Binder variants against ribosome-binding factor A

Our target is ribosome-binding factor A from the Parcubacteria group: MSNRVVPQDGIPLRGKKVNSLLEREISKIILRDLAFSPEILVTLTRVEATSNLIEAKVYISVYPEKKSDEVIKNLNREVHDIQKKINKLLRMRPVPRIRFVKDEIISHAGKIEQLLSQLKKDEK

Our starting binder is: SEQHRRVQEKQQEIKKSYLKEYPSKSDEEVKQLAKDFYNDLLKLFKDNGFEDAEEIADHWFTFFVANGERLKAEKEAEEAAAQ

A model of the two together, with the target as the first chain:
């Protein structure tokens, strides 16, 4: 693997900086350059680049939930155009190949339910 | 529509602002942070005429807590590894 990104000063935080940069730029493209039906709300929740920065998963949450699979499919149909925009913005760097995935909440369900329940109980 | 785009942009601003603070909060402090986040979202969607504002706020609240806890765990792991 001769095409890896070398961290500055040997610091192992390069992947987190790339994740944050991709989160910011992809969120802008999704909200400003893509059209969704008026009833659909789309949010980028996180980006997970691989340690070698070749690929990145872009996690998407959709309201209403029943529209999630359709939105993810449509985003991935547009991914090559989105990738081109990102590559232009991140010139002079290896840019991870992105793909959109559905954000499925598997962890923290109990804490989420506890916090939400307590919040709504306090509102009465 | 332009109104819906503006609402989603504001939602993203609210999420980003609250998630920035999440990793530094104790479990007790997270309770208030999450309540403030929820109420800000609820107000945003109610003010913009969404009849399902509570359902929308509930939806984003789940992702907010899950993502915030992930970021907090990552920060704690980085601090442990740096020692």
């Amino acid at each position: 693997m001769s095409n890896r990104v070398v961290p500055q000063d040997g610091i192992p935080l390069r992947g987190k900086k790339v994740n944050s940069l991709l989160e910011r730029e992809i969120s802008k493209i999704i909200l400003r350059d893509l059209a969704f039906s008026p009833e659909i709300l789309v949010t980028l929740t996180r980006v997970e680049a691989t340690s070698n920065l070749i690929e990145a998963k872009v996690y998407i949450s959709v309201y209403p939930e029943k529209k999630s699979d359709e939105v993810i499919k449509n985003l991935n149909r547009e991914v090559h155009d989105i990738q081109k925009k990102i590559n232009k913005l991140l010139r002079m760097r290896p840019v991870p190949r992105i793909r959109f995935v559905k954000d499925e909440i598997i962890s923290h369900a109990g804490k989420i339910e506890q916090l939400l329940s307590q919040l709504k109980k306090d509102e009465k | 529509s332009e109104q819906h785009r503006r609402v989603q942009e504001k939602q993203q601003e609210i999420k980003k602002s609250y998630l920035k603070e999440y990793p530094s909060k104790s479990d007790e402090e997270v309770k208030q942070l999450a309540k403030d986040f929820y109420n800000d979202l609820l107000k945003l969607f109610k003010d913009n005429g969404f009849e399902d504002a509570e359902e929308i706020a509930d939806h984003w609240f789940t992702f907010f807590v899950a993502n915030g806890e992930r970021l907090k765990a990552e920060k704690e792991a980085e601090e442990a590894a740096a020692q």

Every structure and binding effect here is predicted by computation, not measured.

We begin in the binder's third helix with p.Val65Phe, probably a neutral change. Valine rests against target Ile112 and Leu115. The ring also reaches target His108 and Lys111, but binder Glu69 loses its salt bridge to that lysine, perhaps cancelling the gain. The start remains our baseline, the best design so far, on which we build.

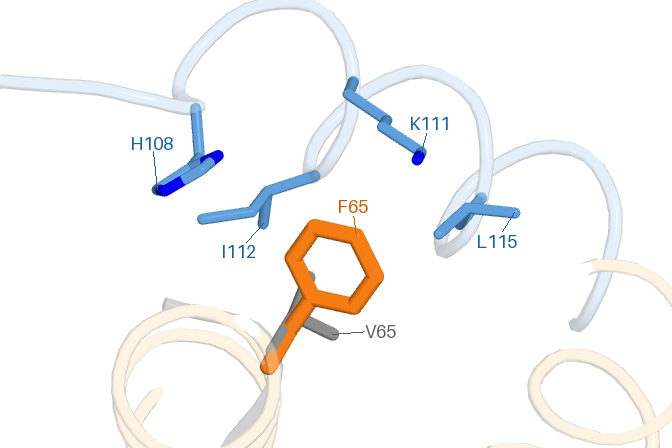
Here is p.Val65Phe by target His108, Lys111, Ile112 and Leu115, with the old side chain gray, the new orange and the target blue. Each close-up shows one of several predicted models, with close polar atoms joined by dashes; the text goes by what most predictions agree on, which may be fewer bonds.

With p.Gln12Leu, in the first helix, the complex is predicted to hold as before. Both side chains touch target Leu31, and leucine adds target Thr43 without evident benefit, so we keep glutamine.

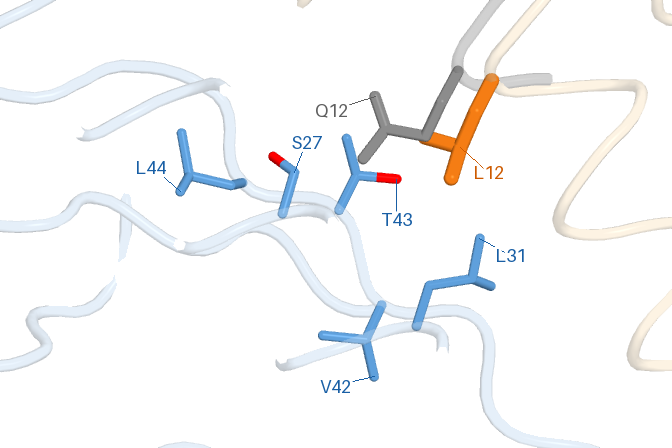
We see p.Gln12Leu near target Leu31 and Thr43.

Set against the baseline, p.Lys15Met/p.Glu55Trp/p.His59Arg has far inferior predicted binding. Binder Lys15 and His59 normally hydrogen-bond to the backbone of target strands, while binder Glu55 lies against target Tyr63. The variant cannot be placed reliably, so we can only suspect that these contacts are disrupted.

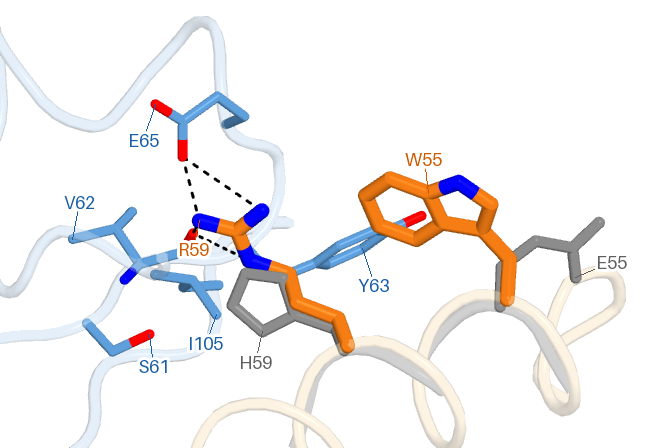
We see p.Glu55Trp/p.His59Arg near target Ser61, Val62 and Tyr63.

Next, p.Ile56Tyr/p.Ala66Ile/p.Asn67Ser is expected to weaken binding. In the baseline, the isoleucine meets target Leu41 and Tyr63, the alanine meets target Ile105, and the asparagine bonds to the backbone of target Thr45. Larger residues might crowd the first two sites, but we have no trustworthy structure to check.

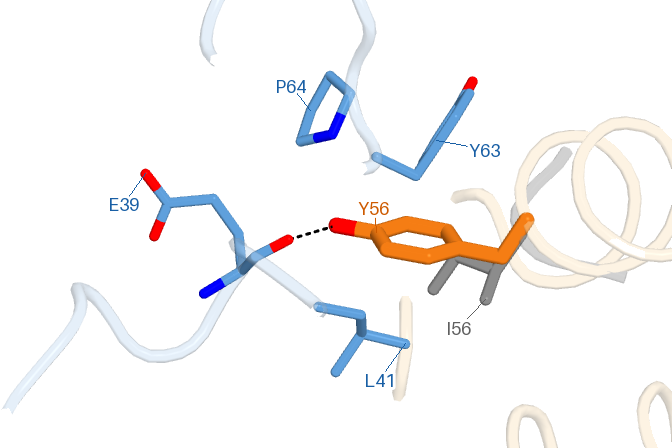
Target Leu41 and Tyr63 appear beside p.Ile56Tyr.

Back in the first helix, p.Gln8Ala is probably neutral. Alanine gives up packing on target Leu41 and a backbone hydrogen bond to target Val42, and only grazes target Leu31. Binder Gln12 may compensate through new bonds to target Ser27 and Thr43. The baseline stands.

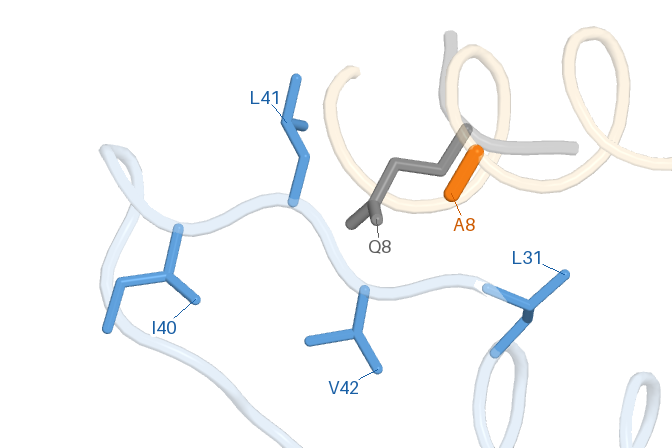
This is p.Gln8Ala with target Leu31, Leu41 and Val42.

Owing to p.Glu9Asp/p.Asp58Ser/p.Glu69Ala, the modelled complex weakens. Binder position 9 has little contact either way. However, binder Ser58 offers target Lys120 a hydrogen bond in place of a salt bridge, and binder Ala69 abandons target His108 and Lys111. Removing two acids that face lysines is a plausible cause.

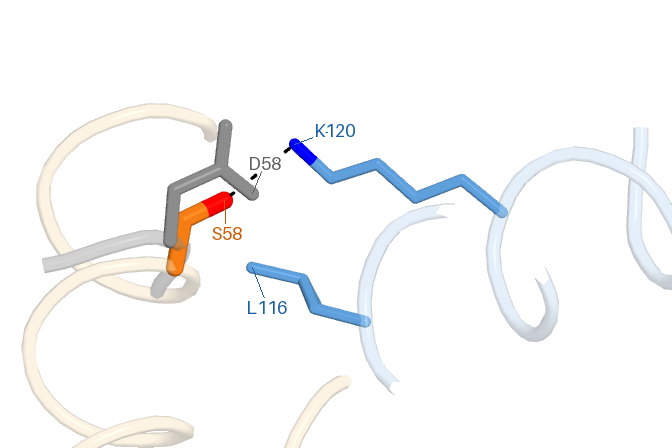
We see p.Asp58Ser near target Leu116 and Lys120.

When we compare p.Arg5Trp/p.Tyr38Met/p.Phe63Arg with the baseline, predicted binding is indistinguishable. Tryptophan gains target Arg32, while methionine loses target Leu116. Arginine's long chain preserves much of phenylalanine's packing, and its tip pairs with target Glu65. Gains and losses may balance, and we carry none forward.

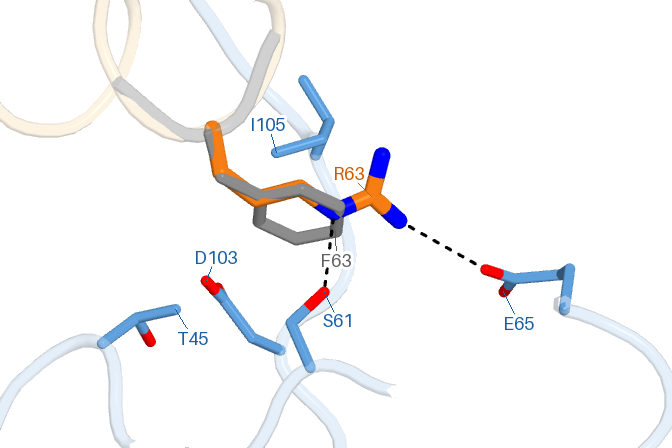
Target Ser61, Glu65 and Ile105 appear beside p.Phe63Arg.

We expect p.Lys15Ser/p.Asp58Ser/p.His59Phe to weaken binding. The serines forfeit the backbone bond to target Leu44 and the salt bridge to target Lys120. Phenylalanine still meets target Tyr63, but lacks the ring nitrogens with which histidine can bond to target Ser61 and Val62. Any of these polar losses could matter.

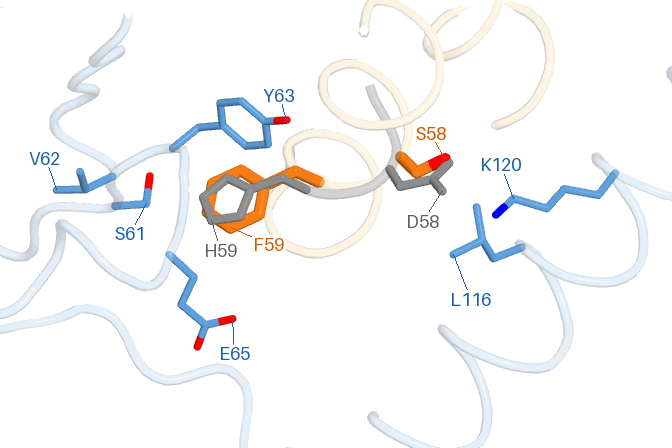
This is p.Asp58Ser/p.His59Phe with target Ser61, Tyr63 and Lys120.

Now take p.Gln12Asp/p.Asp52Asn/p.Trp60Phe, probably a far better binder. Aspartate stays on target Leu31, and asparagine keeps the binder loop's hydrogen bond to target Tyr63. Phenylalanine retains target Leu41, Thr43 and Ser61 and adds Tyr63. Elsewhere, binder Phe50 reaches target Leu41, and binder Lys35 pairs with target Asp122. The smaller ring may seat the third helix better, though we cannot separate the three replacements. This becomes our baseline.

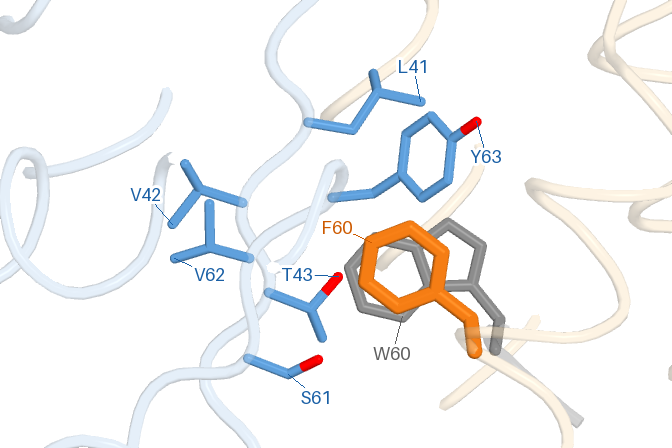
We see p.Trp60Phe near target Leu41, Thr43, Ser61 and Tyr63.

Owing to p.Gln8Ile/p.Phe60Tyr/p.Thr62Tyr, the predicted complex weakens greatly. Isoleucine cannot keep the bond to target Val42. Binder Tyr60 bonds to target Thr43 but leaves target Leu41, Ser61 and Tyr63, suggesting that a hydroxyl fits poorly here. Binder Tyr62 adds target Glu113 and Leu116, yet that does not rescue the design.

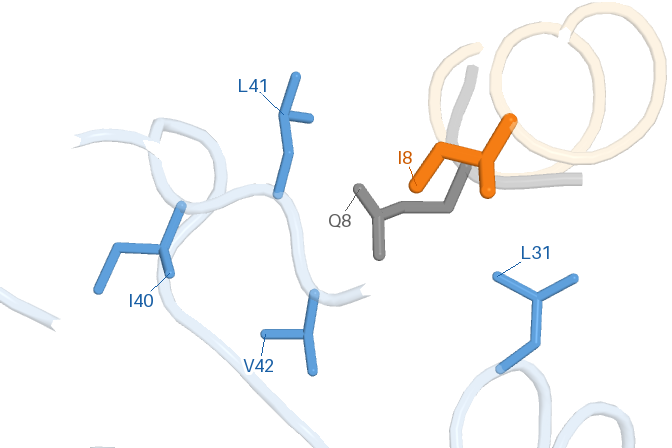
Target Leu31, Leu41 and Val42 appear beside p.Gln8Ile.

Against the baseline, p.Phe61Tyr comes out about equal in computed binding. Phenylalanine spans target Leu115, Leu116 and Leu119, whereas tyrosine holds only the middle one. The contacts do not explain this tolerance, and we keep phenylalanine.

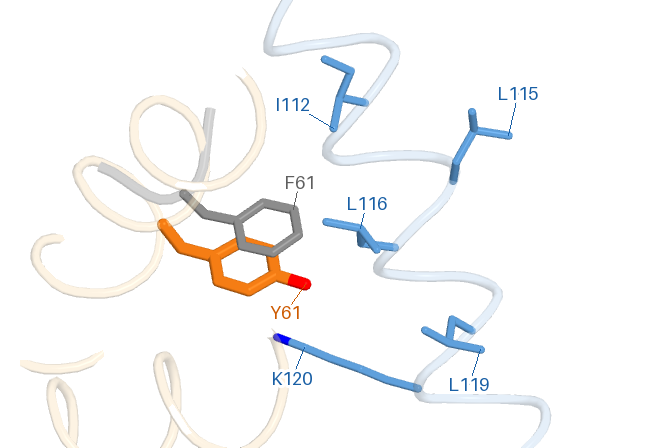
This is p.Phe61Tyr with target Leu115, Leu116 and Leu119.

The design p.Gln8Val/p.Asp12Pro/p.Phe45Tyr is expected to bind more weakly. Valine keeps target Leu31 but loses Leu41 and Val42, and tyrosine, in the second helix, loosens its position's contact with target Leu41. Proline still touches target Leu31 but, lacking an amide hydrogen, may destabilize the first helix.

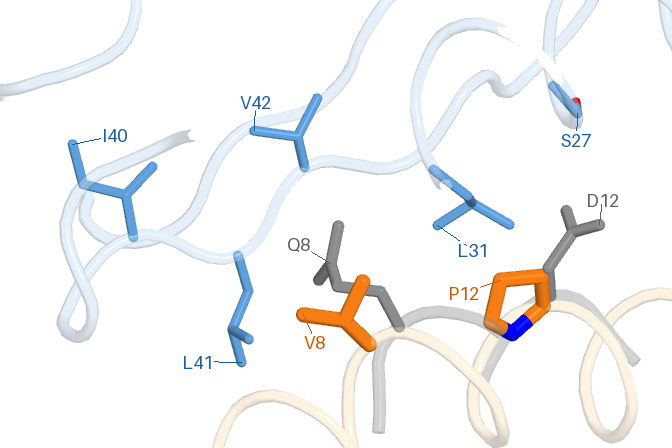
We see p.Gln8Val/p.Asp12Pro near target Ser27, Leu31 and Leu41.

In the loop and third helix we have p.Phe50Val/p.Phe63Asn/p.Ala66Leu, probably a far worse binder. In the baseline, binder Phe50 covers target Leu41, and binder Phe63 and Ala66 share target Ile105. Removing two rings while enlarging alanine could spoil that fit, but no dependable arrangement emerges to tell us.

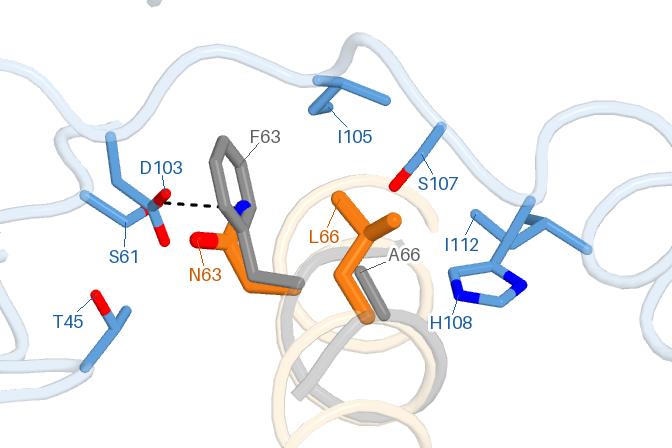
Target Thr45, Asp103 and Ile105 appear beside p.Phe63Asn/p.Ala66Leu.

Owing to p.Gln8Leu, the modelled complex strengthens. Leucine surrenders the bond to target Val42, keeps target Leu31 and Leu41, and reaches target Phe36. Binder His4 also gains that ring and a backbone bond to target Ser37. This hydrophobic patch seems to reward leucine's shape, since alanine, valine and isoleucine all miss target Phe36 in their designs. We adopt this as the baseline.

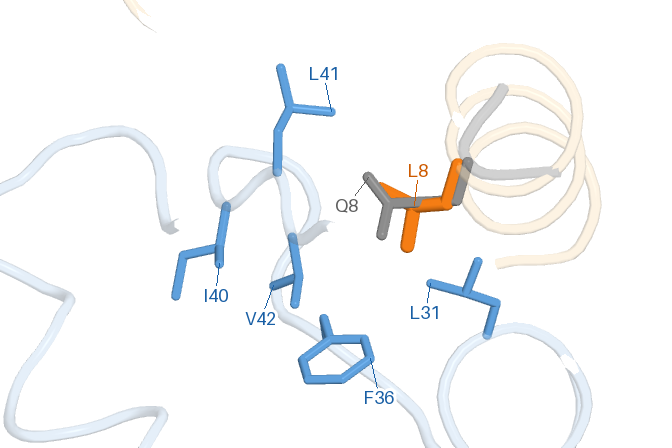
This is p.Gln8Leu with target Leu31, Phe36 and Leu41.

Set against that baseline, p.His4Leu/p.Arg5Ile/p.Lys16Asp has inferior predicted binding. Leucine cannot reproduce histidine's bonds to the backbone of target Ser37, Pro38 and Ile40. Isoleucine keeps target Arg32 but loses Leu31, and binder position 16 is marginal either way. The lost hold on the target loop is a likely contributor.

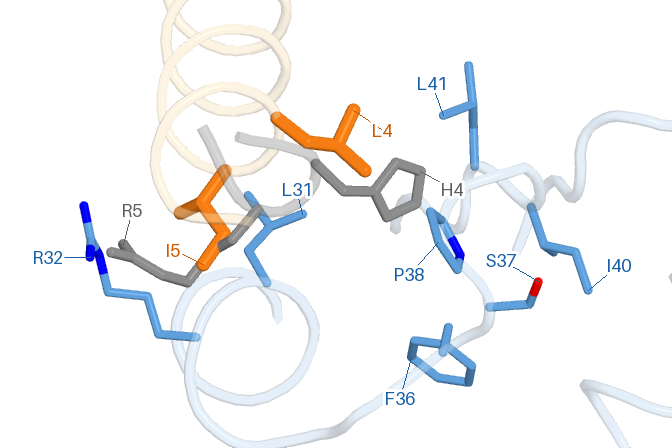
We see p.His4Leu/p.Arg5Ile near target Arg32, Phe36 and Pro38.

We expect p.Asp12Gln/p.Lys15Phe/p.Thr62Lys to improve binding. Phenylalanine exchanges lysine's hydrogen bonds for packing on target Thr43 and Thr45. The restored glutamine, longer than aspartate, takes over the backbone bond to target Leu44, while binder Lys62 touches target Ile105 and Ile112 just as threonine does. The two first-helix replacements may cooperate, although neither is tested alone. All three enter the baseline.

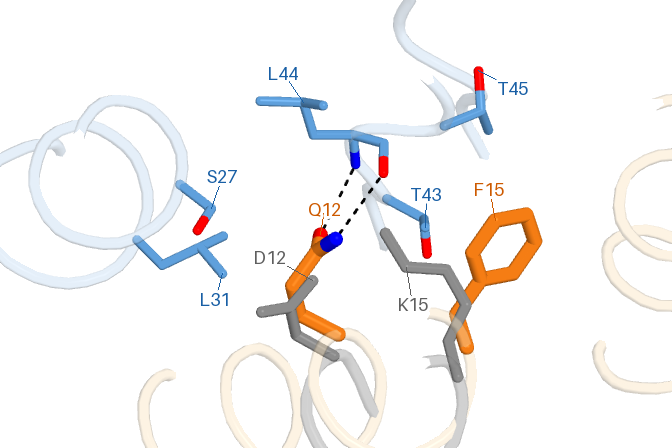
Target Thr43, Leu44 and Thr45 appear beside p.Asp12Gln/p.Lys15Phe.

Near the binder's amino terminus, p.Arg5Ala is probably neutral. Arginine lies along target Leu31 and Arg32, while alanine merely brushes the leucine, so that packing appears dispensable. The baseline is unchanged.

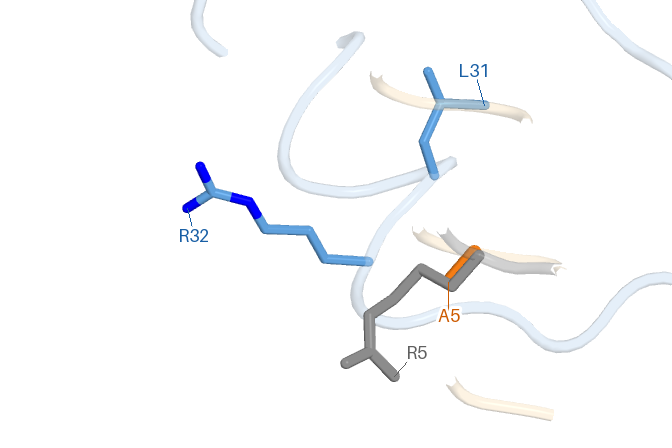
This is p.Arg5Ala with target Leu31 and Arg32.

With p.Phe50Ile/p.Asn67Asp/p.Glu78Asp, the complex is predicted to stay about as strong. Isoleucine lets go of target Leu41, and the shorter binder Asp78 loses the salt bridge to target Lys16. Binder Asp67 pairs with target Arg46 but sits near target Asp103, so repulsion may offset attraction. We leave these replacements behind.

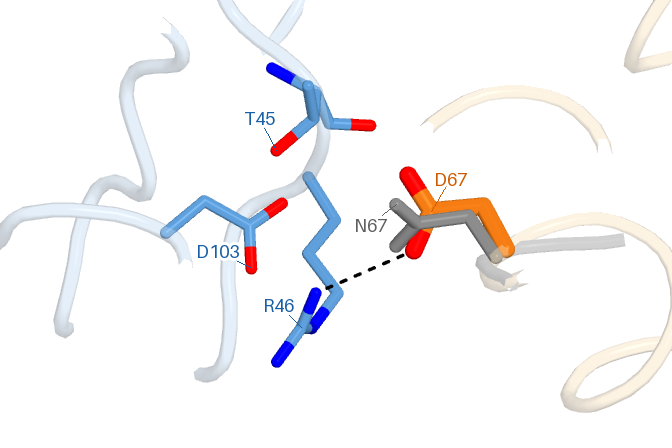
We see p.Asn67Asp near target Arg46 and Asp103.

Compared with the baseline, p.Lys31Glu is indistinguishable in predicted binding. This second-helix position loses target Gln118 but touches target Leu115 with either charge, suggesting that charge matters little here. We keep lysine.

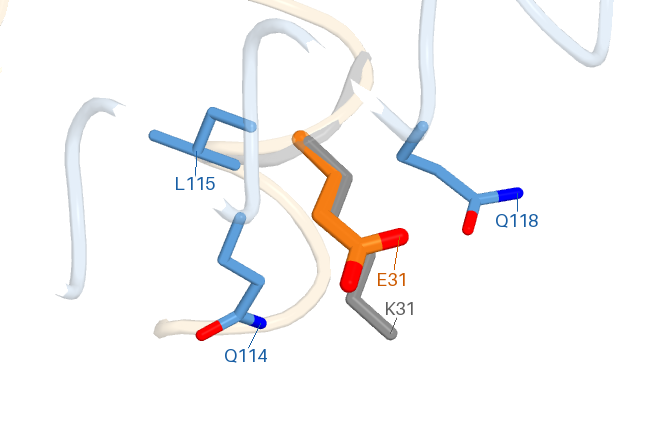
Target Leu115 and Gln118 appear beside p.Lys31Glu.

Our best design overall is therefore p.Gln8Leu/p.Lys15Phe/p.Asp52Asn/p.Trp60Phe/p.Thr62Lys, with a confidently modelled interface and far better predicted binding than the start. Its sequence is: SEQHRRVLEKQQEIFKSYLKEYPSKSDEEVKQLAKDFYNDLLKLFKDNGFENAEEIADHFFKFFVANGERLKAEKEAEEAAAQ

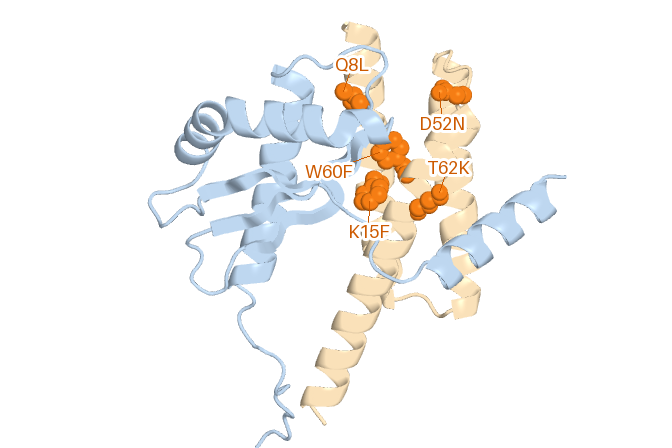
The whole complex shows the target in pale blue, the binder in pale orange and side chains that differ from the start as orange spheres.

So what does this target want? On the binder's first helix, the predictions favor His4 bonding to the target's loop backbone, and Leu8 filling the patch of target Leu31, Phe36 and Leu41, the only gain traced to a single replacement. They also favor binder Gln12 and Phe15 together, one bonding to a target strand and the other covering it.

On the binder's third helix, they favor hydrogen bonding from His59 and hydrophobic packing from Ile56 and Phe60 against the target's sheet. Binder position 63 seems to need a substantial side chain, phenylalanine or arginine. Along the target's terminal helix, the favored design sets binder Tyr38, Phe61 and Val65 against leucines, and binder Asp58 and Glu69 near lysines.

Our cautions come from combined replacements, so they are less certain. The predictions argue against proline in the first helix, tyrosine at binder position 60, extra bulk at binder positions 56 and 66, and removing several hydrogen bonds or salt bridges with little to take their place.